The target is a bacterial protein of glycosyltransferase family 2, and the binder is a 117-residue nanobody.

Target sequence: MTAPSSSPPDTSLSAIVLVKNEAHQIRPCLETVGFADEVIVVDTGSTDDTVAQAQACGARVIETEWRGYSESKEIGCKTATCGWILWIDADERVTPALREEILAALRRTDTAGFYIPRKAIFLGRWIAHCGWYPDDVLRLFRREAGRFSDVLVHERVLVDGPVASLTSPLIHHTDPSLEHYLTKFNRYTSLAADQLYRSGRRFRLTDLLVRPIFAFFKMYVLKRGFLDGLPGLILCGLSASYVFAKYAKLWHRWQNPEDLPQDLHR

Starting nanobody: DVQLVESGGGVVQPGGSLRLSCVASGYTGSFGIMGWYRQAPGKEREKVAHIMSSGYKNYADSAKGRFTISRDESKNTVYLQMNSLRPEDTAAYYCRANALSVPSPYWGQGTLVTVSS

Structure prediction before any mutation:
Amino acid sequence: MTAPSSSPPDTSLSAIVLVKNEAHQIRPCLETVGFADEVIVVDTGSTDDTVAQAQACGARVIETEWRGYSESKEIGCKTATCGWILWIDADERVTPALREEILAALRRTDTAGFYIPRKAIFLGRWIAHCGWYPDDVLRLFRREAGRFSDVLVHERVLVDGPVASLTSPLIHHTDPSLEHYLTKFNRYTSLAADQLYRSGRRFRLTDLLVRPIFAFFKMYVLKRGFLDGLPGLILCGLSASYVFAKYAKLWHRWQNPEDLPQDLHR
Amino acid sequence: DVQLVESGGGVVQPGGSLRLSCVASGYTGSFGIMGWYRQAPGKEREKVAHIMSSGYKNYADSAKGRFTISRDESKNTVYLQMNSLRPEDTAAYYCRANALSVPSPYWGQGTLVTVSS
């Protein structure tokens, strides 16, 4: 064989990971997809050791500017050479059981894509309640059948053809520490407040007082967060605090428009 | 001018062993993935094994327990130790290498392995 020939439908797999500044997460992530025939990392502007770590794991790194989730994922898919795409985020892990299920799924000719159940780990605990589970994500699909939606905040994969579900979980390692969580908390409450402010949403005192209390009640009581132990309680409290902080920041934006914090979504 | 050159093929009796080597030349960077594929007469090309630069190894079901893949980064070389060979292992064996800098993999010319009873 002197060159790749035109081939029939194939069972080969490209694993694609979108990343920015995840030097501590990228190696554990990539180690779980070493069974793929091709490993591609789309780096959207890392300034830490992310790129070097990814290359050391055998991934081909494509460095690009951030242009949104859908567009960045499209770049990865355009460079993929295998018949199937497995999309994994840098803070996720493919379990051994999922790996075997994926390898079996690649041989299916009657299916164009697969949903995978995702289990979120928060403070060392799988959060099975709080409204966080079940969480099924479409991450395995035939390359020729998949398209990414042009939704900047909520990307979606659209698959032409039949879709089925796998049963083994993808593990989502959320924040490794409360410090990391609170850094993102501050950024996301600012972005959410910015979005509300720019849409013209007026501040109401009930948003500050009632919504956080209801958020806690819904997650902890109605969604049975009390079954997730102390991590569940902490999560529900922090989630209520998120709502409180978002509306407090909205109030402050209406009070002082010229003092808005620098936009973190740039 | 990247070239992958396979060696170590030949004729062997069932139960025998062969060691395949593939030397990559003309490339100064790293190969992220190196591996072995085979194609028997009248059949589609199939993966036998690959090895990541991280050391992670992946084997096809037909190769597990009998074949061992390894690589020598200092020589840009990948090896396939094939033990307990069977007639169904008769094929042309091709080296494949994925460079970190280009999307298309490189392929070798192939080396023939014949297991005759």

The site takes in the target's N-terminal tail, the stretch from E31 to V39, a helix end and strand from Q55 to V61, and a patch from K78 to C82. Numbering runs sequentially along each chain and follows no antibody scheme. All structures and binding effects here are computed, and none has been measured. Each step makes substitutions in the parent sequence, meaning the best design up to that point.

## Step 1: N98G

Problem: Is the N98G variant expected to bind the target less well than the parent sequence?

Solution: Yes, much weaker binding is predicted. In CDR3, N98 only grazes target D37 and E38, yet with glycine the nanobody cannot be placed reliably. Such light contacts do not explain the loss; glycine's flexibility may unsettle the loop.

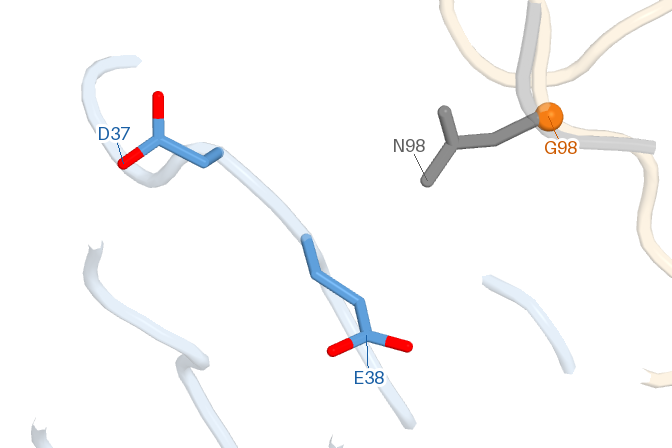
N98G near target D37 and E38, laid onto the parent's pose, with the old side chain gray, the new residue orange and target residues blue. Dashes in these pictures mark polar contacts in a single prediction; the text follows the consensus of the predictions, so the two can differ.

## Step 2: L100Y

Problem: Say whether L100Y raises predicted binding.

Solution: It doesn't; it lowers it sharply. CDR3's L100 rests against target G58, where the absence of a side chain lets leucine approach the backbone. The tyrosine variant has no dependable pose, perhaps because its rigid ring cannot reproduce that fit.

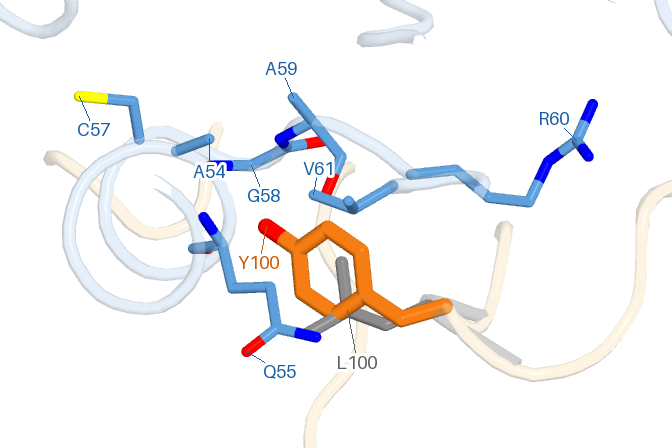
L100Y laid onto the parent's pose, beside target C57, G58, A59 and R60.

## Step 3: P103R

Problem: Were the binder to carry P103R, how would it be expected to fare against the parent sequence?

Solution: Likely better. P103, in CDR3, hardly reaches the target. Arginine lies along target R60, T79 and T81 and hydrogen-bonds to the backbone of K78, T79 and A80. Its length and hydrogen-bond donors suit exposed carbonyls, apparently outweighing the like charge of nearby target R143. P103R is carried forward.

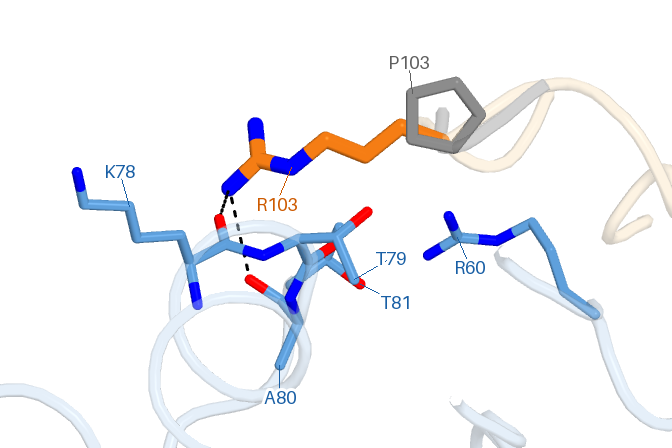
P103R with target R60 and K78 through T81.

## Step 4: S53D

Problem: What is S53D predicted to do to binding?

Solution: It weakens predicted binding greatly. S53, in CDR2, hydrogen-bonds to the backbone of target A56 and G58, whereas aspartate leaves the binding mode uncertain. A negative charge is plausibly unwelcome among the carbonyl oxygens at this helix end.

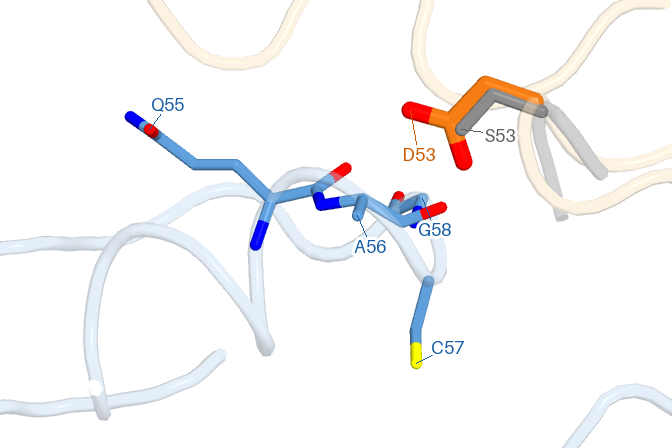
S53D laid onto the parent's pose, next to target Q55 through G58.

## Step 5: Y56L

Problem: Does Y56L bring about stronger predicted binding than that of the parent sequence?

Solution: Yes, the model favors it. The CDR2 tyrosine leans on target G34, while leucine settles against target E31. The smaller, branched side chain may fit better along the nonpolar part of that glutamate. Y56L is kept.

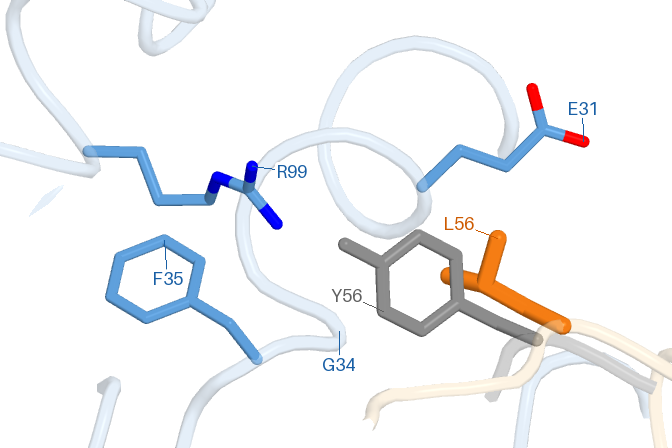
Y56L near target E31, G34 and F35.

## Step 6: L100T, V102T and R103N

Problem: Is weaker binding expected with L100T, V102T and R103N together?

Solution: Yes, far weaker binding is predicted. Within CDR3, T100 loosens leucine's contact with target G58, and T102, like valine, just brushes target R60. N103 hydrogen-bonds to R60 but gives up the bonds to target K78 through A80. Binder M52 gains contact with target V39, while binder S54 loses its backbone bond to target A56. Shorter side chains at 100 and 103 may be responsible, but no substitution is isolated.

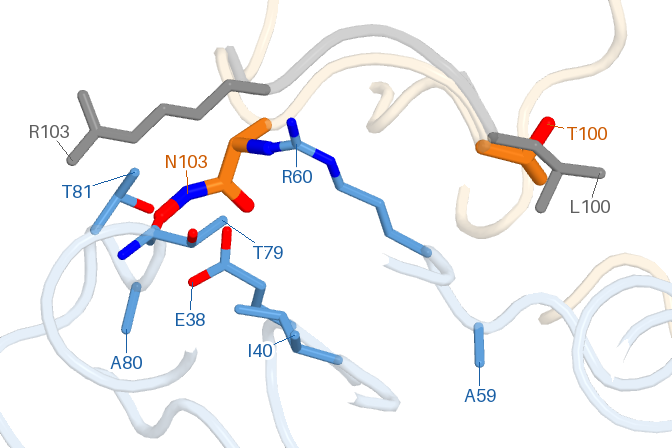
R103N and L100T with target A59, R60 and T79 through T81.

## Step 7: H50L

Problem: Say whether H50L raises predicted binding.

Solution: It doesn't; it lowers it. H50, in CDR2, hydrogen-bonds to the backbone of target G34 and sits against F35. Leucine cannot make that bond and only skims the loop. New contacts from binder I33 to target E38 and V39, and from binder N58 to target G34, seem not to compensate.

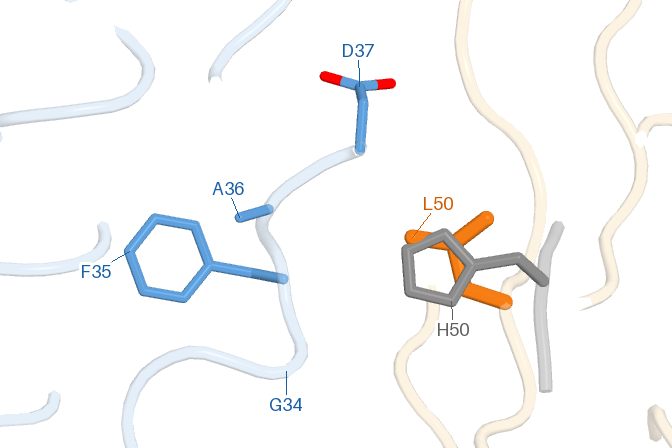
H50L beside target G34 through D37.

## Step 8: I33L, S53H and L100G

Problem: Were the binder to carry I33L, S53H and L100G, how would it be expected to fare?

Solution: Likely far worse than the parent sequence. Beforehand, I33 in CDR1 lightly meets target D37 through V39, S53 bonds to target A56 and G58, and L100 covers G58. Afterward, no trustworthy pose emerges. Removing the leucine side chain at 100 is a plausible cause, but all three CDRs change at once.

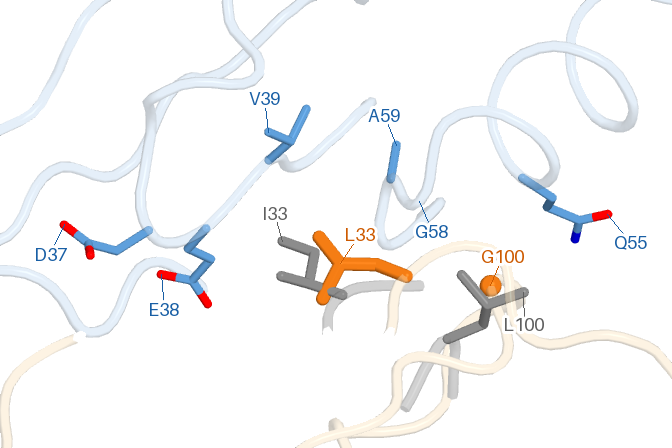
L100G and I33L with target D37 through V39, G58 and A59.

## Step 9: R103Y

Problem: What does R103Y do to predicted binding?

Solution: It weakens it considerably. Tyrosine still meets target R60 and T79, and its backbone bonds to R60, but arginine's hydrogen bonds to target K78 through A80 disappear. Binder S53 and S54 also lose their bonds to target A56. Bulk alone appears to be no replacement for arginine's donors.

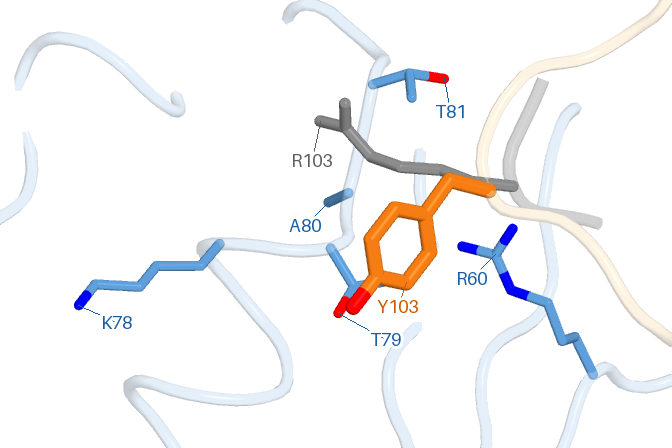
R103Y with target R60 and K78 through T81.

## Step 10: S53L, N58Y and V102E

Problem: Do S53L, N58Y and V102E together bring about stronger predicted binding?

Solution: Yes, the prediction improves. In CDR2, Y58 keeps asparagine's contact with target F35, adds G34 and hydrogen-bonds to the backbone of target E31. L53 trades serine's hydrogen bonds for light contact with target Q55 through G58, so those bonds are dispensable here. E102, like valine, scarcely meets target R60.

Elsewhere, binder I33 gains contact with target E38, binder S54 loses its bond to target A56, and binder R103 loses its hold on target R60 and K78. The tyrosine's added reach is an appealing explanation, but credit belongs to the set. All three are carried forward.

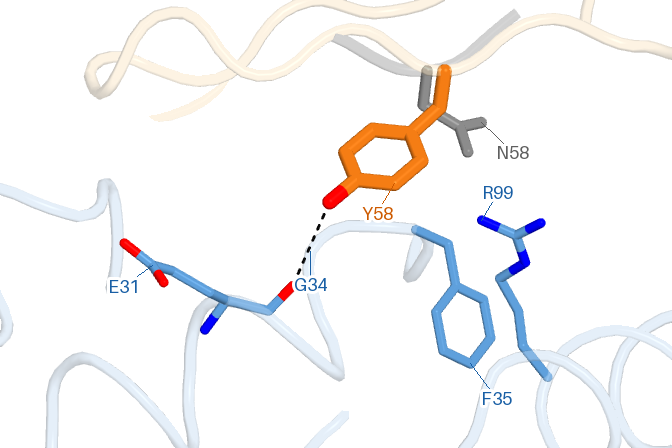
N58Y near target E31, G34 and F35.

## Step 11: S104Y

Problem: Is the S104Y variant expected to bind less well than the parent sequence?

Solution: No, comparable binding is predicted. CDR3's serine grazes target E38 and T81, while tyrosine lies firmly against T81. Binder R103 regains target R60 and K78, and the backbone of binder E102 bonds to R60. Why these additions bring no advantage is unclear. S104 stays.

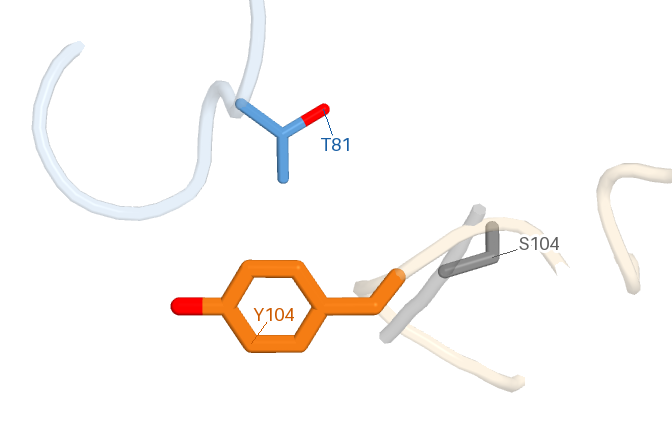
S104Y beside target T81.

## Step 12: M52Q

Problem: Say whether M52Q raises predicted binding.

Solution: It doesn't; it lowers it steeply. M52, in CDR2, spans target G34 and G58. Glutamine instead hydrogen-bonds to the backbone of target C57. Binder I33 and S54 lose contact with target E38 and C57, respectively, though binder N98 gains a bond to target D37. The space between the glycines seems to prefer a nonpolar side chain.

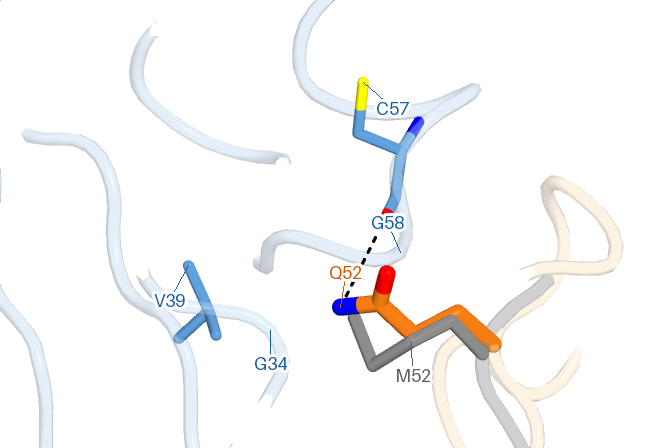
M52Q among target G34, V39, C57 and G58.

## Step 13: A99P

Problem: Were the binder to carry A99P, how would it be expected to fare?

Solution: Likely on par with the parent sequence. Either residue at this CDR3 position makes only glancing contact with target R60. Binder L53 moves against target A56, and binder N98 and E102 gain hydrogen bonds to target D37 and R60, respectively, without net benefit. The loop appears to tolerate proline's rigidity, but A99 stays.

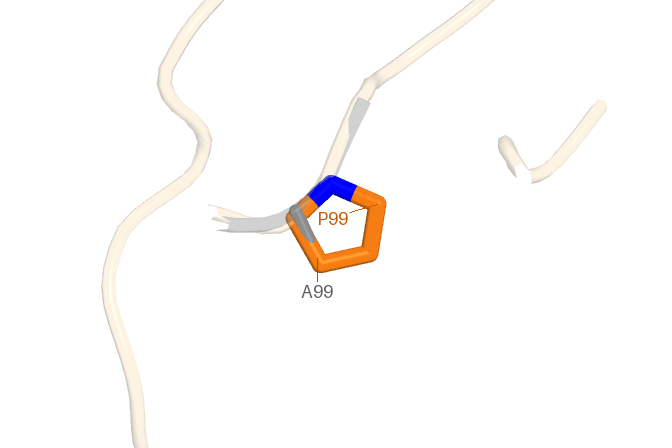
A99P, with no target residue close enough to draw.

## Step 14: S101D

Problem: What does S101D do to predicted binding?

Solution: Nothing notable; it holds steady. Serine at this CDR3 position hardly meets target R60, and aspartate makes no lasting contact. The opposite charges evidently form no stable salt bridge, and S101 is retained.

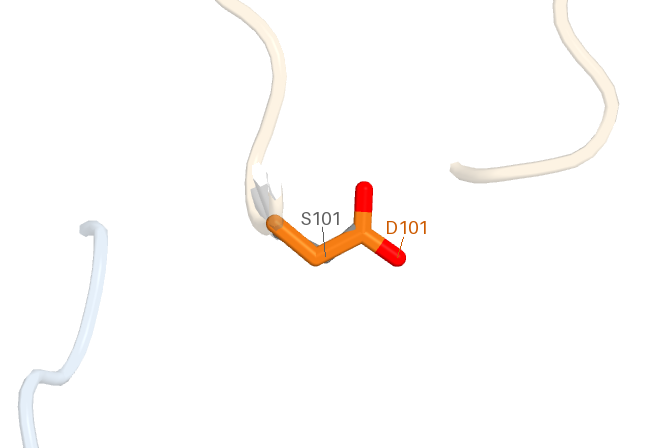
S101D, with no target residue near enough to show.

## Step 15: K57A

Problem: Does K57A bring about stronger predicted binding?

Solution: No; it roughly matches the parent sequence. Neither lysine nor alanine at this CDR2 position engages the target consistently, which probably explains the tolerance. Binder N98 gains a bond to the backbone of target D37 to little effect. K57 remains.

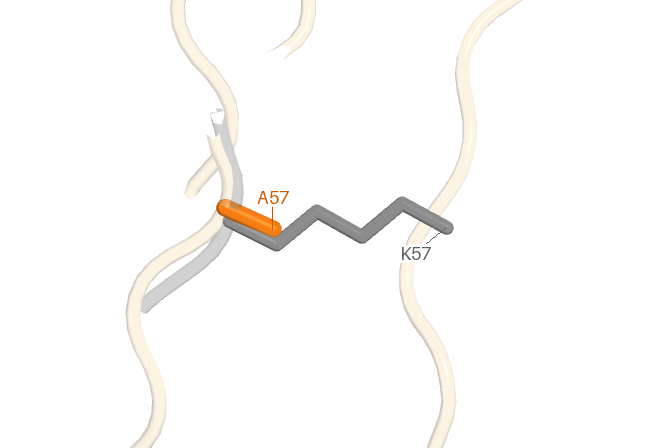
K57A, with no target residue within drawing range.

## What the predictions favor

The best design comes from step 10 and carries S53L, Y56L, N58Y, V102E and P103R. Its modelled interface is confident, and it is predicted to bind far better than the starting nanobody.

Final sequence: DVQLVESGGGVVQPGGSLRLSCVASGYTGSFGIMGWYRQAPGKEREKVAHIMLSGLKYYADSAKGRFTISRDESKNTVYLQMNSLRPEDTAAYYCRANALSERSPYWGQGTLVTVSS

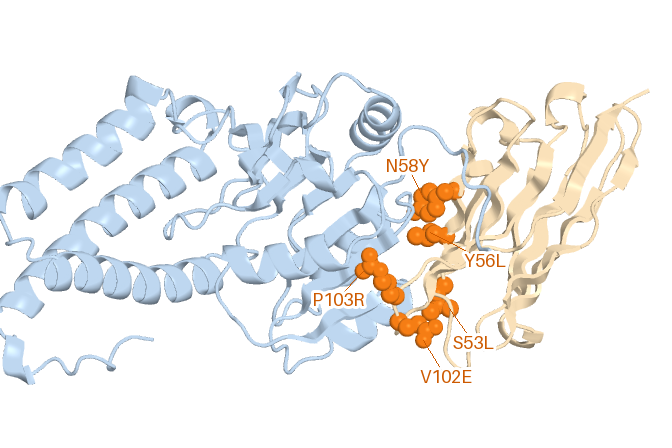
The final complex, with the target pale blue, the binder pale orange and side chains that differ from the start as orange spheres.

The predictions favor nonpolar side chains over the target's exposed glycines: binder M52 across G34 and G58, and binder L100 on G58. Along target E31 through F35, they favor leucine at 56 and rings that can hydrogen-bond to backbone, namely H50 and, as part of a joint change, Y58. At 103, arginine does best among the residues tried, although its clearest final contact is simply with target T81.

Unchanged binder residues complete the modelled interface. Y37, K47 and R96 surround target D37, with K47 forming a salt bridge; I33 meets target E38; S54 meets target C57; and E44, R45 and W107 hold the target's tail.

Binder positions 57, 99, 101 and 104 tolerate the substitutions tried, without predicted gain. The predictions argue against glycine at 98, aspartate at 53, leucine at 50, glutamine at 52, and giving up either L100 or R103.